The target was bS6, a protein of the small ribosomal subunit, from an unclassified Candidatus Omnitrophota bacterium. The site lay mainly across its β-strands, where hydrophobic and charged side chains mix, and the binder was a nanobody, numbered sequentially along its chain. All structures and binding outcomes here were computed, not measured.

Target sequence: MEKYEGMLIVRPRLSEEDREKITKKIEQLITQEGGKVKNFQLWGERKLAQEIKKEKKGLYYLFHFSAEPQTIDKIRKGCRLEENILRLLIVRM

Starting nanobody: QVQLQESGGGLVQAGDSLRLSCAASGRTLNSRAMGWFRQAPGKEREFVAGIHWAFGLTHYADFVKGRFTISRDNVKNTVYLQMNSLKPEDTAVYYCAASRSPPLVLRVDSVDYWGQGTQVTVSS

Modelled complex:
Amino acid sequence: MEKYEGMLIVRPRLSEEDREKITKKIEQLITQEGGKVKNFQLWGERKLAQEIKKEKKGLYYLFHFSAEPQTIDKIRKGCRLEENILRLLIVRM
Amino acid sequence: QVQLQESGGGLVQAGDSLRLSCAASGRTLNSRAMGWFRQAPGKEREFVAGIHWAFGLTHYADFVKGRFTISRDNVKNTVYLQMNSLKPEDTAVYYCAASRSPPLVLRVDSVDYWGQGTQVTVSS
Repeated sequence: MEKYEGMLIVRPRLSEEDREKITKKIEQLITQEGGKVKNFQLWGERKLAQEIKKEKKGLYYLFHFSAEPQTIDKIRKGCRLEENILRLLIVRM
Repeated sequence: QVQLQESGGGLVQAGDSLRLSCAASGRTLNSRAMGWFRQAPGKEREFVAGIHWAFGLTHYADFVKGRFTISRDNVKNTVYLQMNSLKPEDTAVYYCAASRSPPLVLRVDSVDYWGQGTQVTVSS
């Protein structure tokens, strides 16, 4: 079990319900592999440094979790086709 | 034992530039954000700039946006504040700050570790 820090950027105009679907999907990918998630912290809307998927702003989350290293690839693969995710970055703590 | 060490303060003229440094060591290395606050005589300590280690995200107080730049050297565990176009109203003691569980914008009550402060004086 290692500790990780993630940053999630989603499209800024999503409803709370649609945002929750994305955060719960990531939580589920972590927990189904025996990992544990700290709450997703919503940081708010911020201007992007460069346009992504035609968006100039994004809605930012910071989250922390523990997981086995192979879980990182599962998270990335599980989110690969999610059109509403602008960026998902994960670093080991 | 010194945990946050500021340097780079001094006396400059309006319009000049100055670069502050803050080296972290010991327990402060567990911090998830670092930043700078300032305190002028008779005033409350106020937020200047912060950087979150979550991918280098930065935030600036409205009064310094565009003139100051915060940055970090991950190898040296050092945070910098590049201050350009300095004004007399920027005169203050500048404090390095670090937080283990930071909010988006650092506040005085969210800081776990403070430096000793470095004086910046900007003359007309």

CDR2 made most of the starting interface. Its F55 lay against target G6, M7, L89 and V91, its L57 against target M7, W43 and Y60, and its T58 made a backbone hydrogen bond to target R46. Every swap below was in the binder.

Trial 1 paired R32→Y in CDR1 with L57→M in CDR2, and the predicted outcome was a loss against the start. R32 had formed a salt bridge with target E5 and touched M93, while L57 had filled a hydrophobic patch. The variant could not be placed reliably, so either swap might have been responsible.

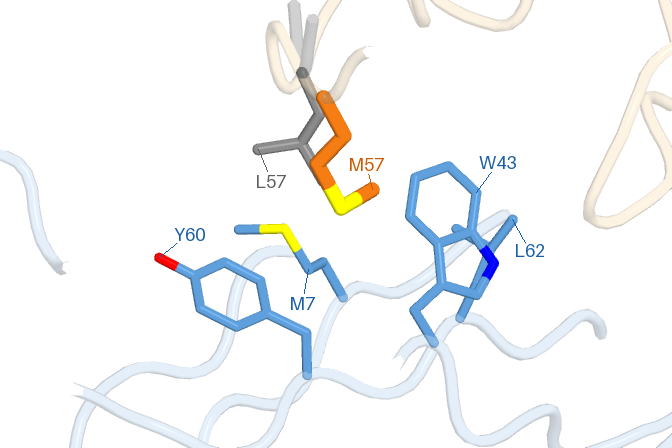
L57→M is shown with the old side chain gray, the new one orange, and target M7, W43, Y60 and L62 blue. Dashes in these pictures mark polar contacts in a single prediction; only those that persist from model to model count as bonds in the text.

Trial 2 introduced S31→G in CDR1 and L104→P in CDR3, and predicted affinity improved greatly. The nanobody shifted: G31 grazed target E5 and M93, and binder P102 reached target H64. Position 104 let go of target W43, and binder R32 lost its salt bridge. Glycine frees a backbone and proline restricts it, so altered loop shapes may explain the gain. Both swaps were kept.

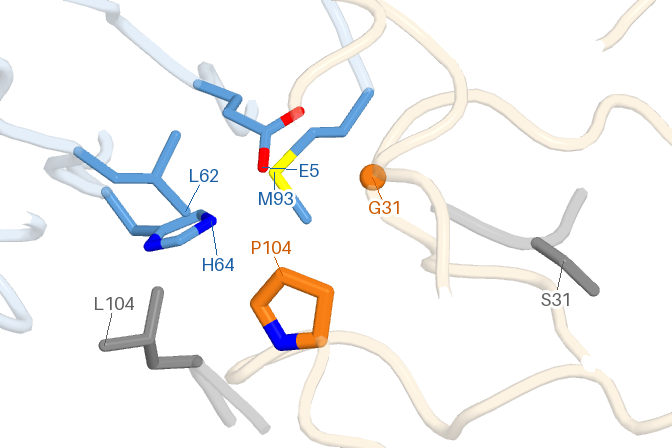
L104→P and S31→G appear near target E5, L62, H64 and M93, with the old binder laid onto the new pose.

In trial 3, H52→S in CDR2 with P103→R in CDR3 was estimated to diminish binding sharply. H52 had hydrogen-bonded to target E5 and rested against L62, whereas P103 had no lasting contact. No dependable pose emerged. The smaller serine may have left a gap that its neighbours in this design could not fill.

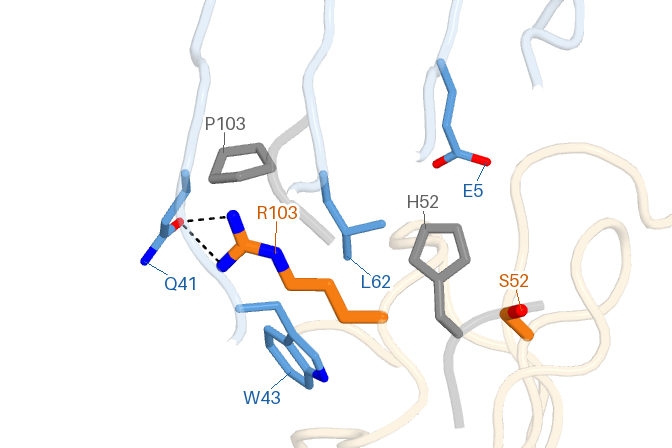
H52→S and P103→R are drawn with target E5, Q41, W43 and L62.

With F55→H, H59→D and S101→W, in trial 4, modelled recognition was far poorer than in the best design so far. F55 had covered target E5, G6, M7, L62, L89 and V91, a largely nonpolar patch that probably suits histidine less well. Aspartate replaced a light contact with target R46, and tryptophan added bulk to CDR3. The pose was uncertain and the effects inseparable.

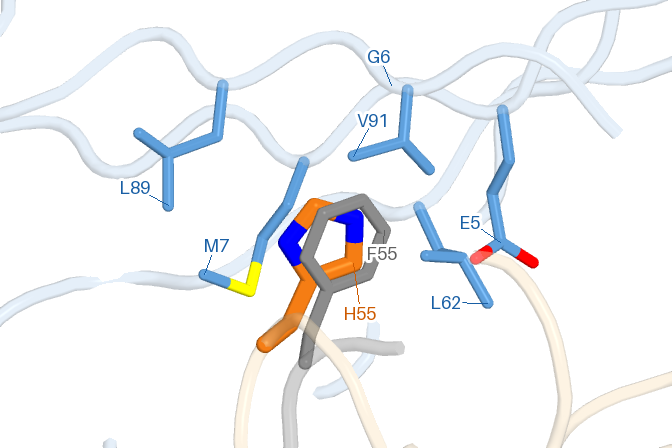
F55→H is shown among target E5, G6, M7, L62, L89 and V91.

The trial 5 variant, with H52→S, P103→R and S110→E, looked like a much worse binder in the prediction. S110 in CDR3 had made no steady contact, and an acid there did not rescue the pair from trial 3. The histidine that met target E5 was again missing, and the placement again unreliable.

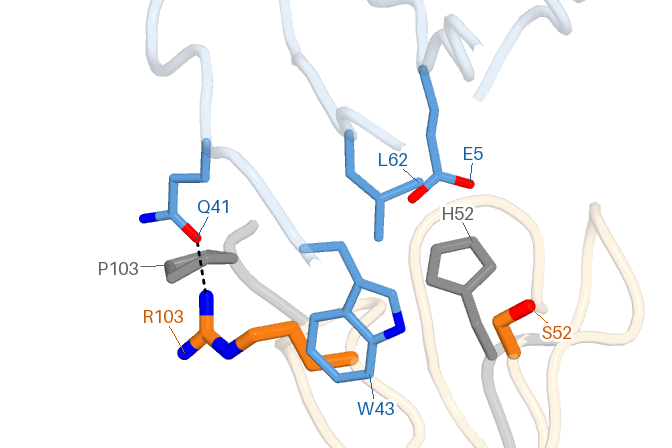
H52→S and P103→R appear beside target E5, Q41, W43 and L62.

For G31→I with T58→N, in trial 6, the computed outcome was a large loss. N58 kept the backbone bond to target R46, but I31 lost glycine's light contacts. The pose shifted, and binder P102 left target H64. A branched side chain at 31 may have hindered close approach.

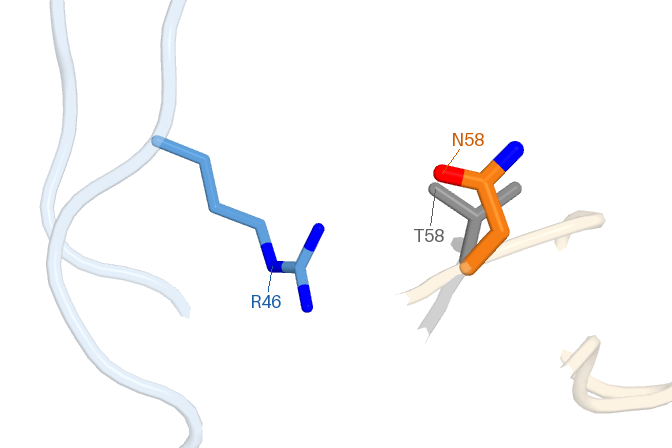
T58→N is drawn beside target R46.

Trial 7 combined the reversion G31→S with T58→P and S110→E, and predicted affinity fell steeply, leaving no trustworthy pose. Proline lacks an amide hydrogen and constrains the chain, so it may have disrupted the backbone bond to target R46, although glycine 31 was lost too.

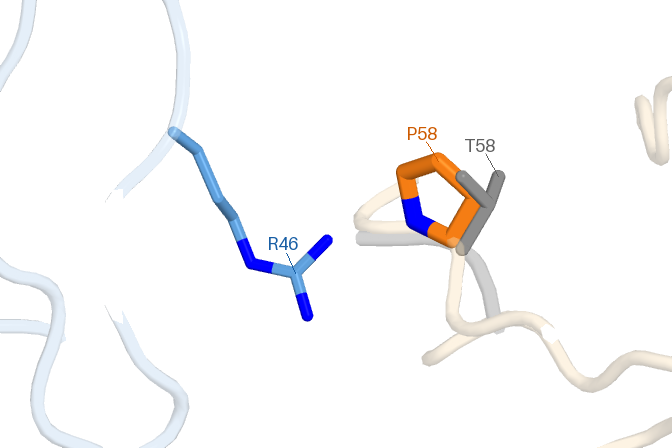
T58→P is shown with target R46.

In trial 8, A54→P, F55→Y and S101→R were together estimated to weaken binding severely. A54 had brushed target E5 and V91, right beside the patch under F55, while S101 had no stable partner. Proline could have distorted CDR2, and tyrosine's hydroxyl could have been costly to bury, but the geometry was too uncertain to tell.

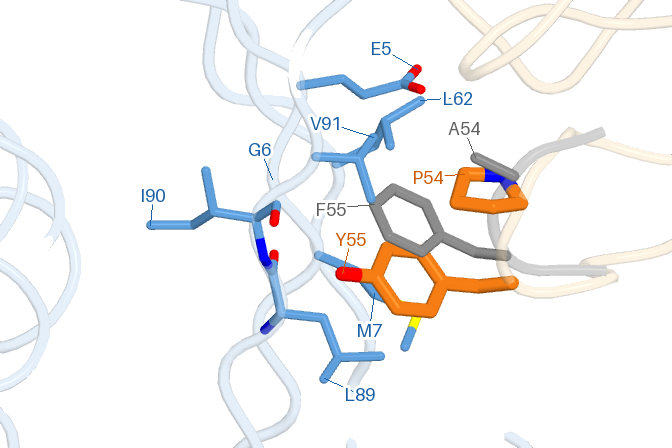
F55→Y and A54→P are laid onto the earlier pose, near target E5, M7, L62, L89 and V91.

With G31→F and L57→Q, in trial 9, modelled recognition was poorer. Q57 still met target W43 and Y60 but lost M7 and R46, suggesting that a polar amide served this patch less well than leucine. F31 found no steady partner. Binder R32 regained its salt bridge while P102 left target H64, partly undoing the rearrangement of trial 2.

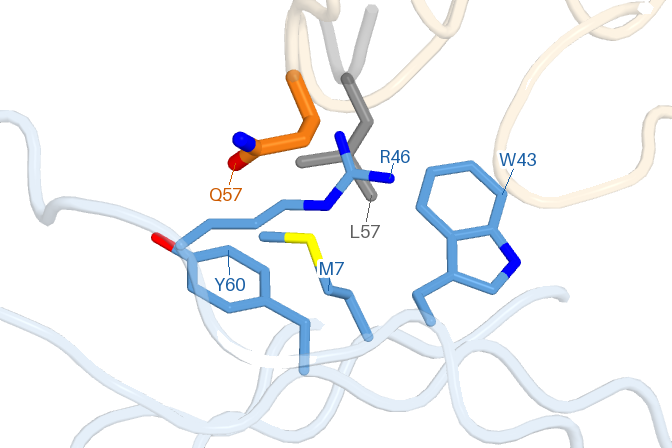
L57→Q appears with target M7, W43, R46 and Y60.

The trial 10 variant, with M34→I and P103→R, looked like a better binder in the model. Unlike proline, R103 reached the target, hydrogen-bonding to Q41 and lying against W43, which binder P102 now also met. I34 in CDR1 stayed off the target, though it could have helped indirectly. Both were kept, and the result pointed toward H52→S as the difficulty in trials 3 and 5.

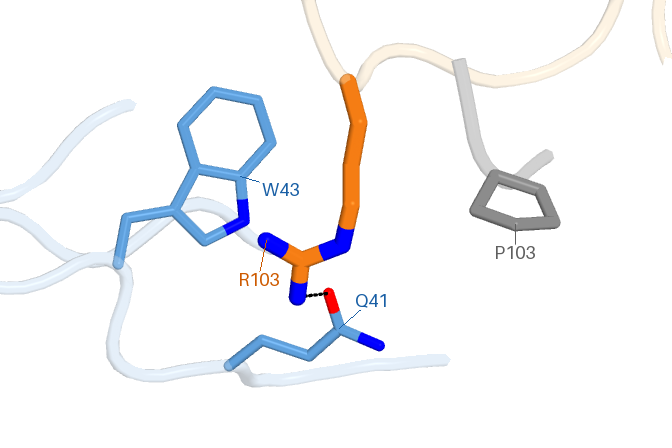
P103→R is shown with target Q41 and W43, the old binder laid onto the new pose.

For A33→I, A54→S and D109→S, in trial 11, the predicted result was a loss against the best design so far. I33 reached target W43 and S54 hydrogen-bonded to target E5, while position 109 remained out of contact. However, binder R103 lost its bond to target Q41, and the new contacts apparently did not repay the rearrangement.

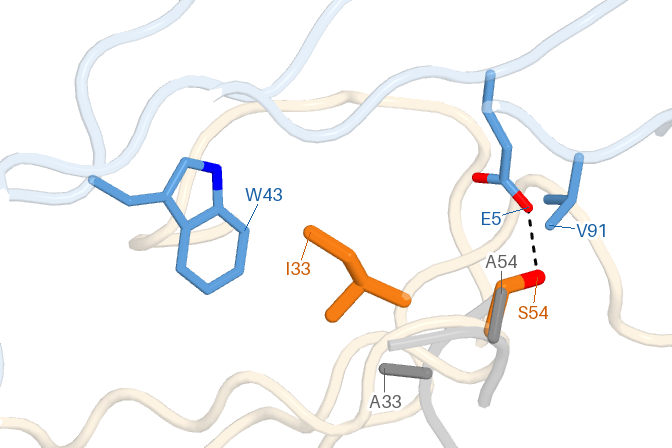
A54→S and A33→I are drawn with target E5, W43 and V91.

Trial 12 introduced F55→Y and T58→W, and computed affinity worsened greatly. Y55 kept the ring's contacts and added hydrogen bonds to the target backbone at E5, L89 and V91. W58 retained the bond to target R46, though binder G31 lost a backbone bond to E5. These contacts hardly explain so large a loss; a buried hydroxyl or the bulk at 58 may have been costly.

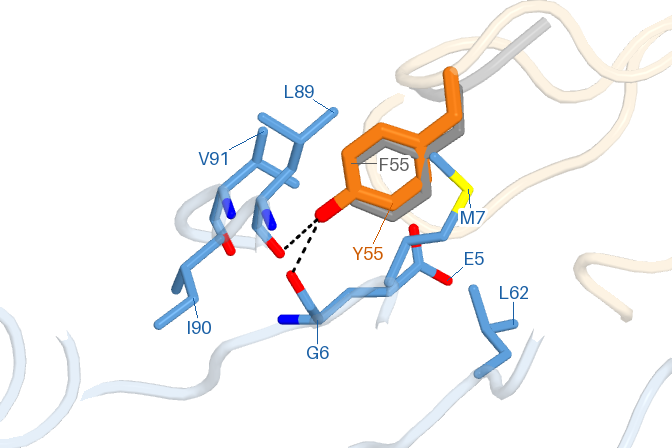
F55→Y is shown among target E5, G6, M7, L62, L89, I90 and V91.

In trial 13, A33→I, H52→S and S110→D were estimated to boost binding. I33 settled against target W43, S52 gave up histidine's hydrogen bond to target E5, and D110 made no lasting contact. Elsewhere, binder L57 reached target L62, binder H59 met W43, and binder R100 gained a backbone bond to target H64. Perhaps the larger residue at 33 and the smaller one at 52 complemented each other, since each had appeared in losing variants without the other. All three were kept.

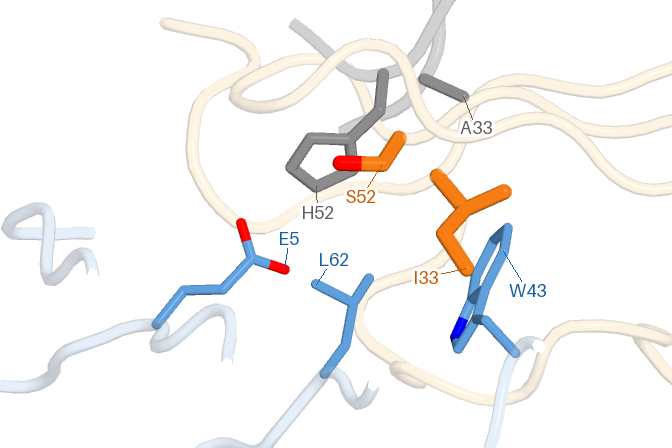
H52→S and A33→I appear with target E5, W43 and L62.

With I33→A and L57→V, in trial 14, predicted recognition was far poorer. Both original side chains had touched target W43, and L57 also met M7, Y60 and L62. Shortening both probably hollowed out this hydrophobic contact, though there was no reliable pose to confirm it.

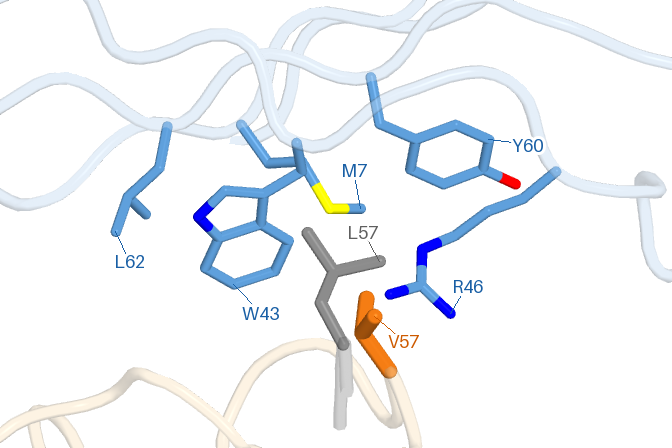
L57→V is drawn with target M7, W43, R46, Y60 and L62.

The trial 15 variant, with N30→Q, G31→P and T58→S, looked like a much weaker binder in the model. Q30 only skimmed target M93, P31 lost glycine's glancing contacts, and S58 kept the bond to target R46. In CDR3, R100 lost its bond to target H64 and P102 left L62. Stiffening CDR1 may have disturbed the wider fit.

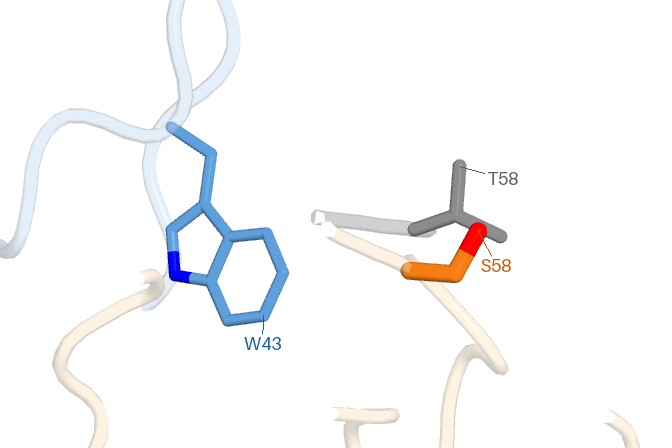
T58→S is shown near target W43.

For R32→Y with D109→S, in trial 16, the computed outcome was a gain, and both were kept. Neither position held the target before or after, but binder N30 gained a hydrogen bond to the backbone of target R92. The benefit was presumably indirect and could not be assigned to either swap.

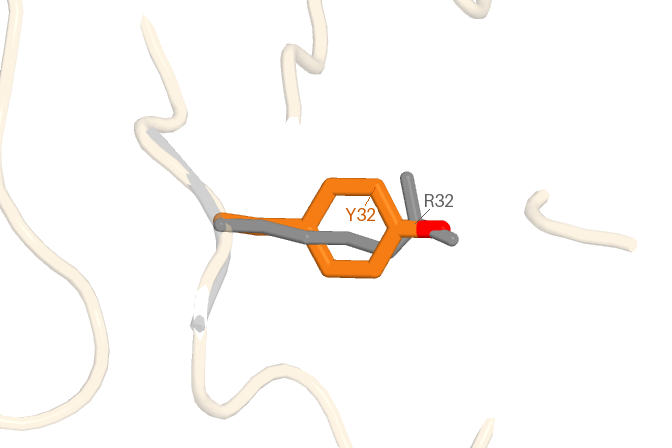
R32→Y is shown with no target residue close enough to draw.

That design was the best overall, predicted to bind far better than the start and in a well-defined pose. It carried S31→G, R32→Y, A33→I, M34→I, H52→S, P103→R, L104→P, D109→S and S110→D.

Final nanobody: QVQLQESGGGLVQAGDSLRLSCAASGRTLNGYIIGWFRQAPGKEREFVAGISWAFGLTHYADFVKGRFTISRDNVKNTVYLQMNSLKPEDTAVYYCAASRSPRPVLRVSDVDYWGQGTQVTVSS

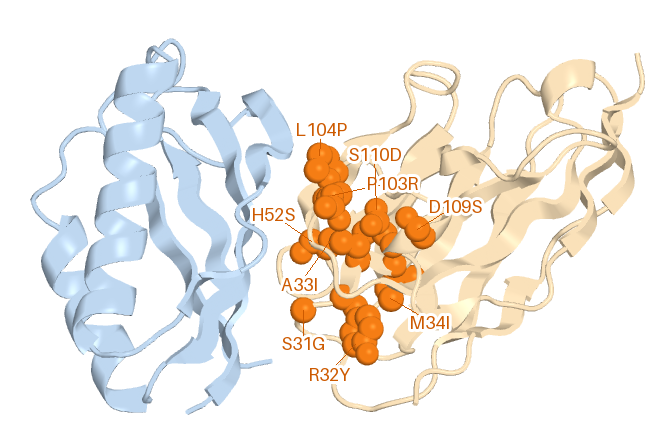
The final complex has the target pale blue, the binder pale orange, and side chains that differ from the start as orange spheres.

Overall, the predictions favored a hydrophobic centre: phenylalanine at binder 55 over target M7, L62, L89 and V91, leucine at 57 against target W43, Y60 and L62, and isoleucine at 33 on W43, accompanied by a small serine at 52. Around it they favored glycine at 31, a long arginine at 103 reaching target Q41, and binder H59 and P104 against W43. Backbone hydrogen bonds from binder T58, R100 and P102 to target R46, H64 and W43, respectively, completed the fit, along with the bond from binder N30 to target R92. The starting salt bridge was dispensable.

They disfavored variants with more polar rings at 55, replacements for leucine 57 or threonine 58, or a side chain restored at 31, although each of these came with other swaps. Extra hydrogen bonds alone did not ensure better predicted binding.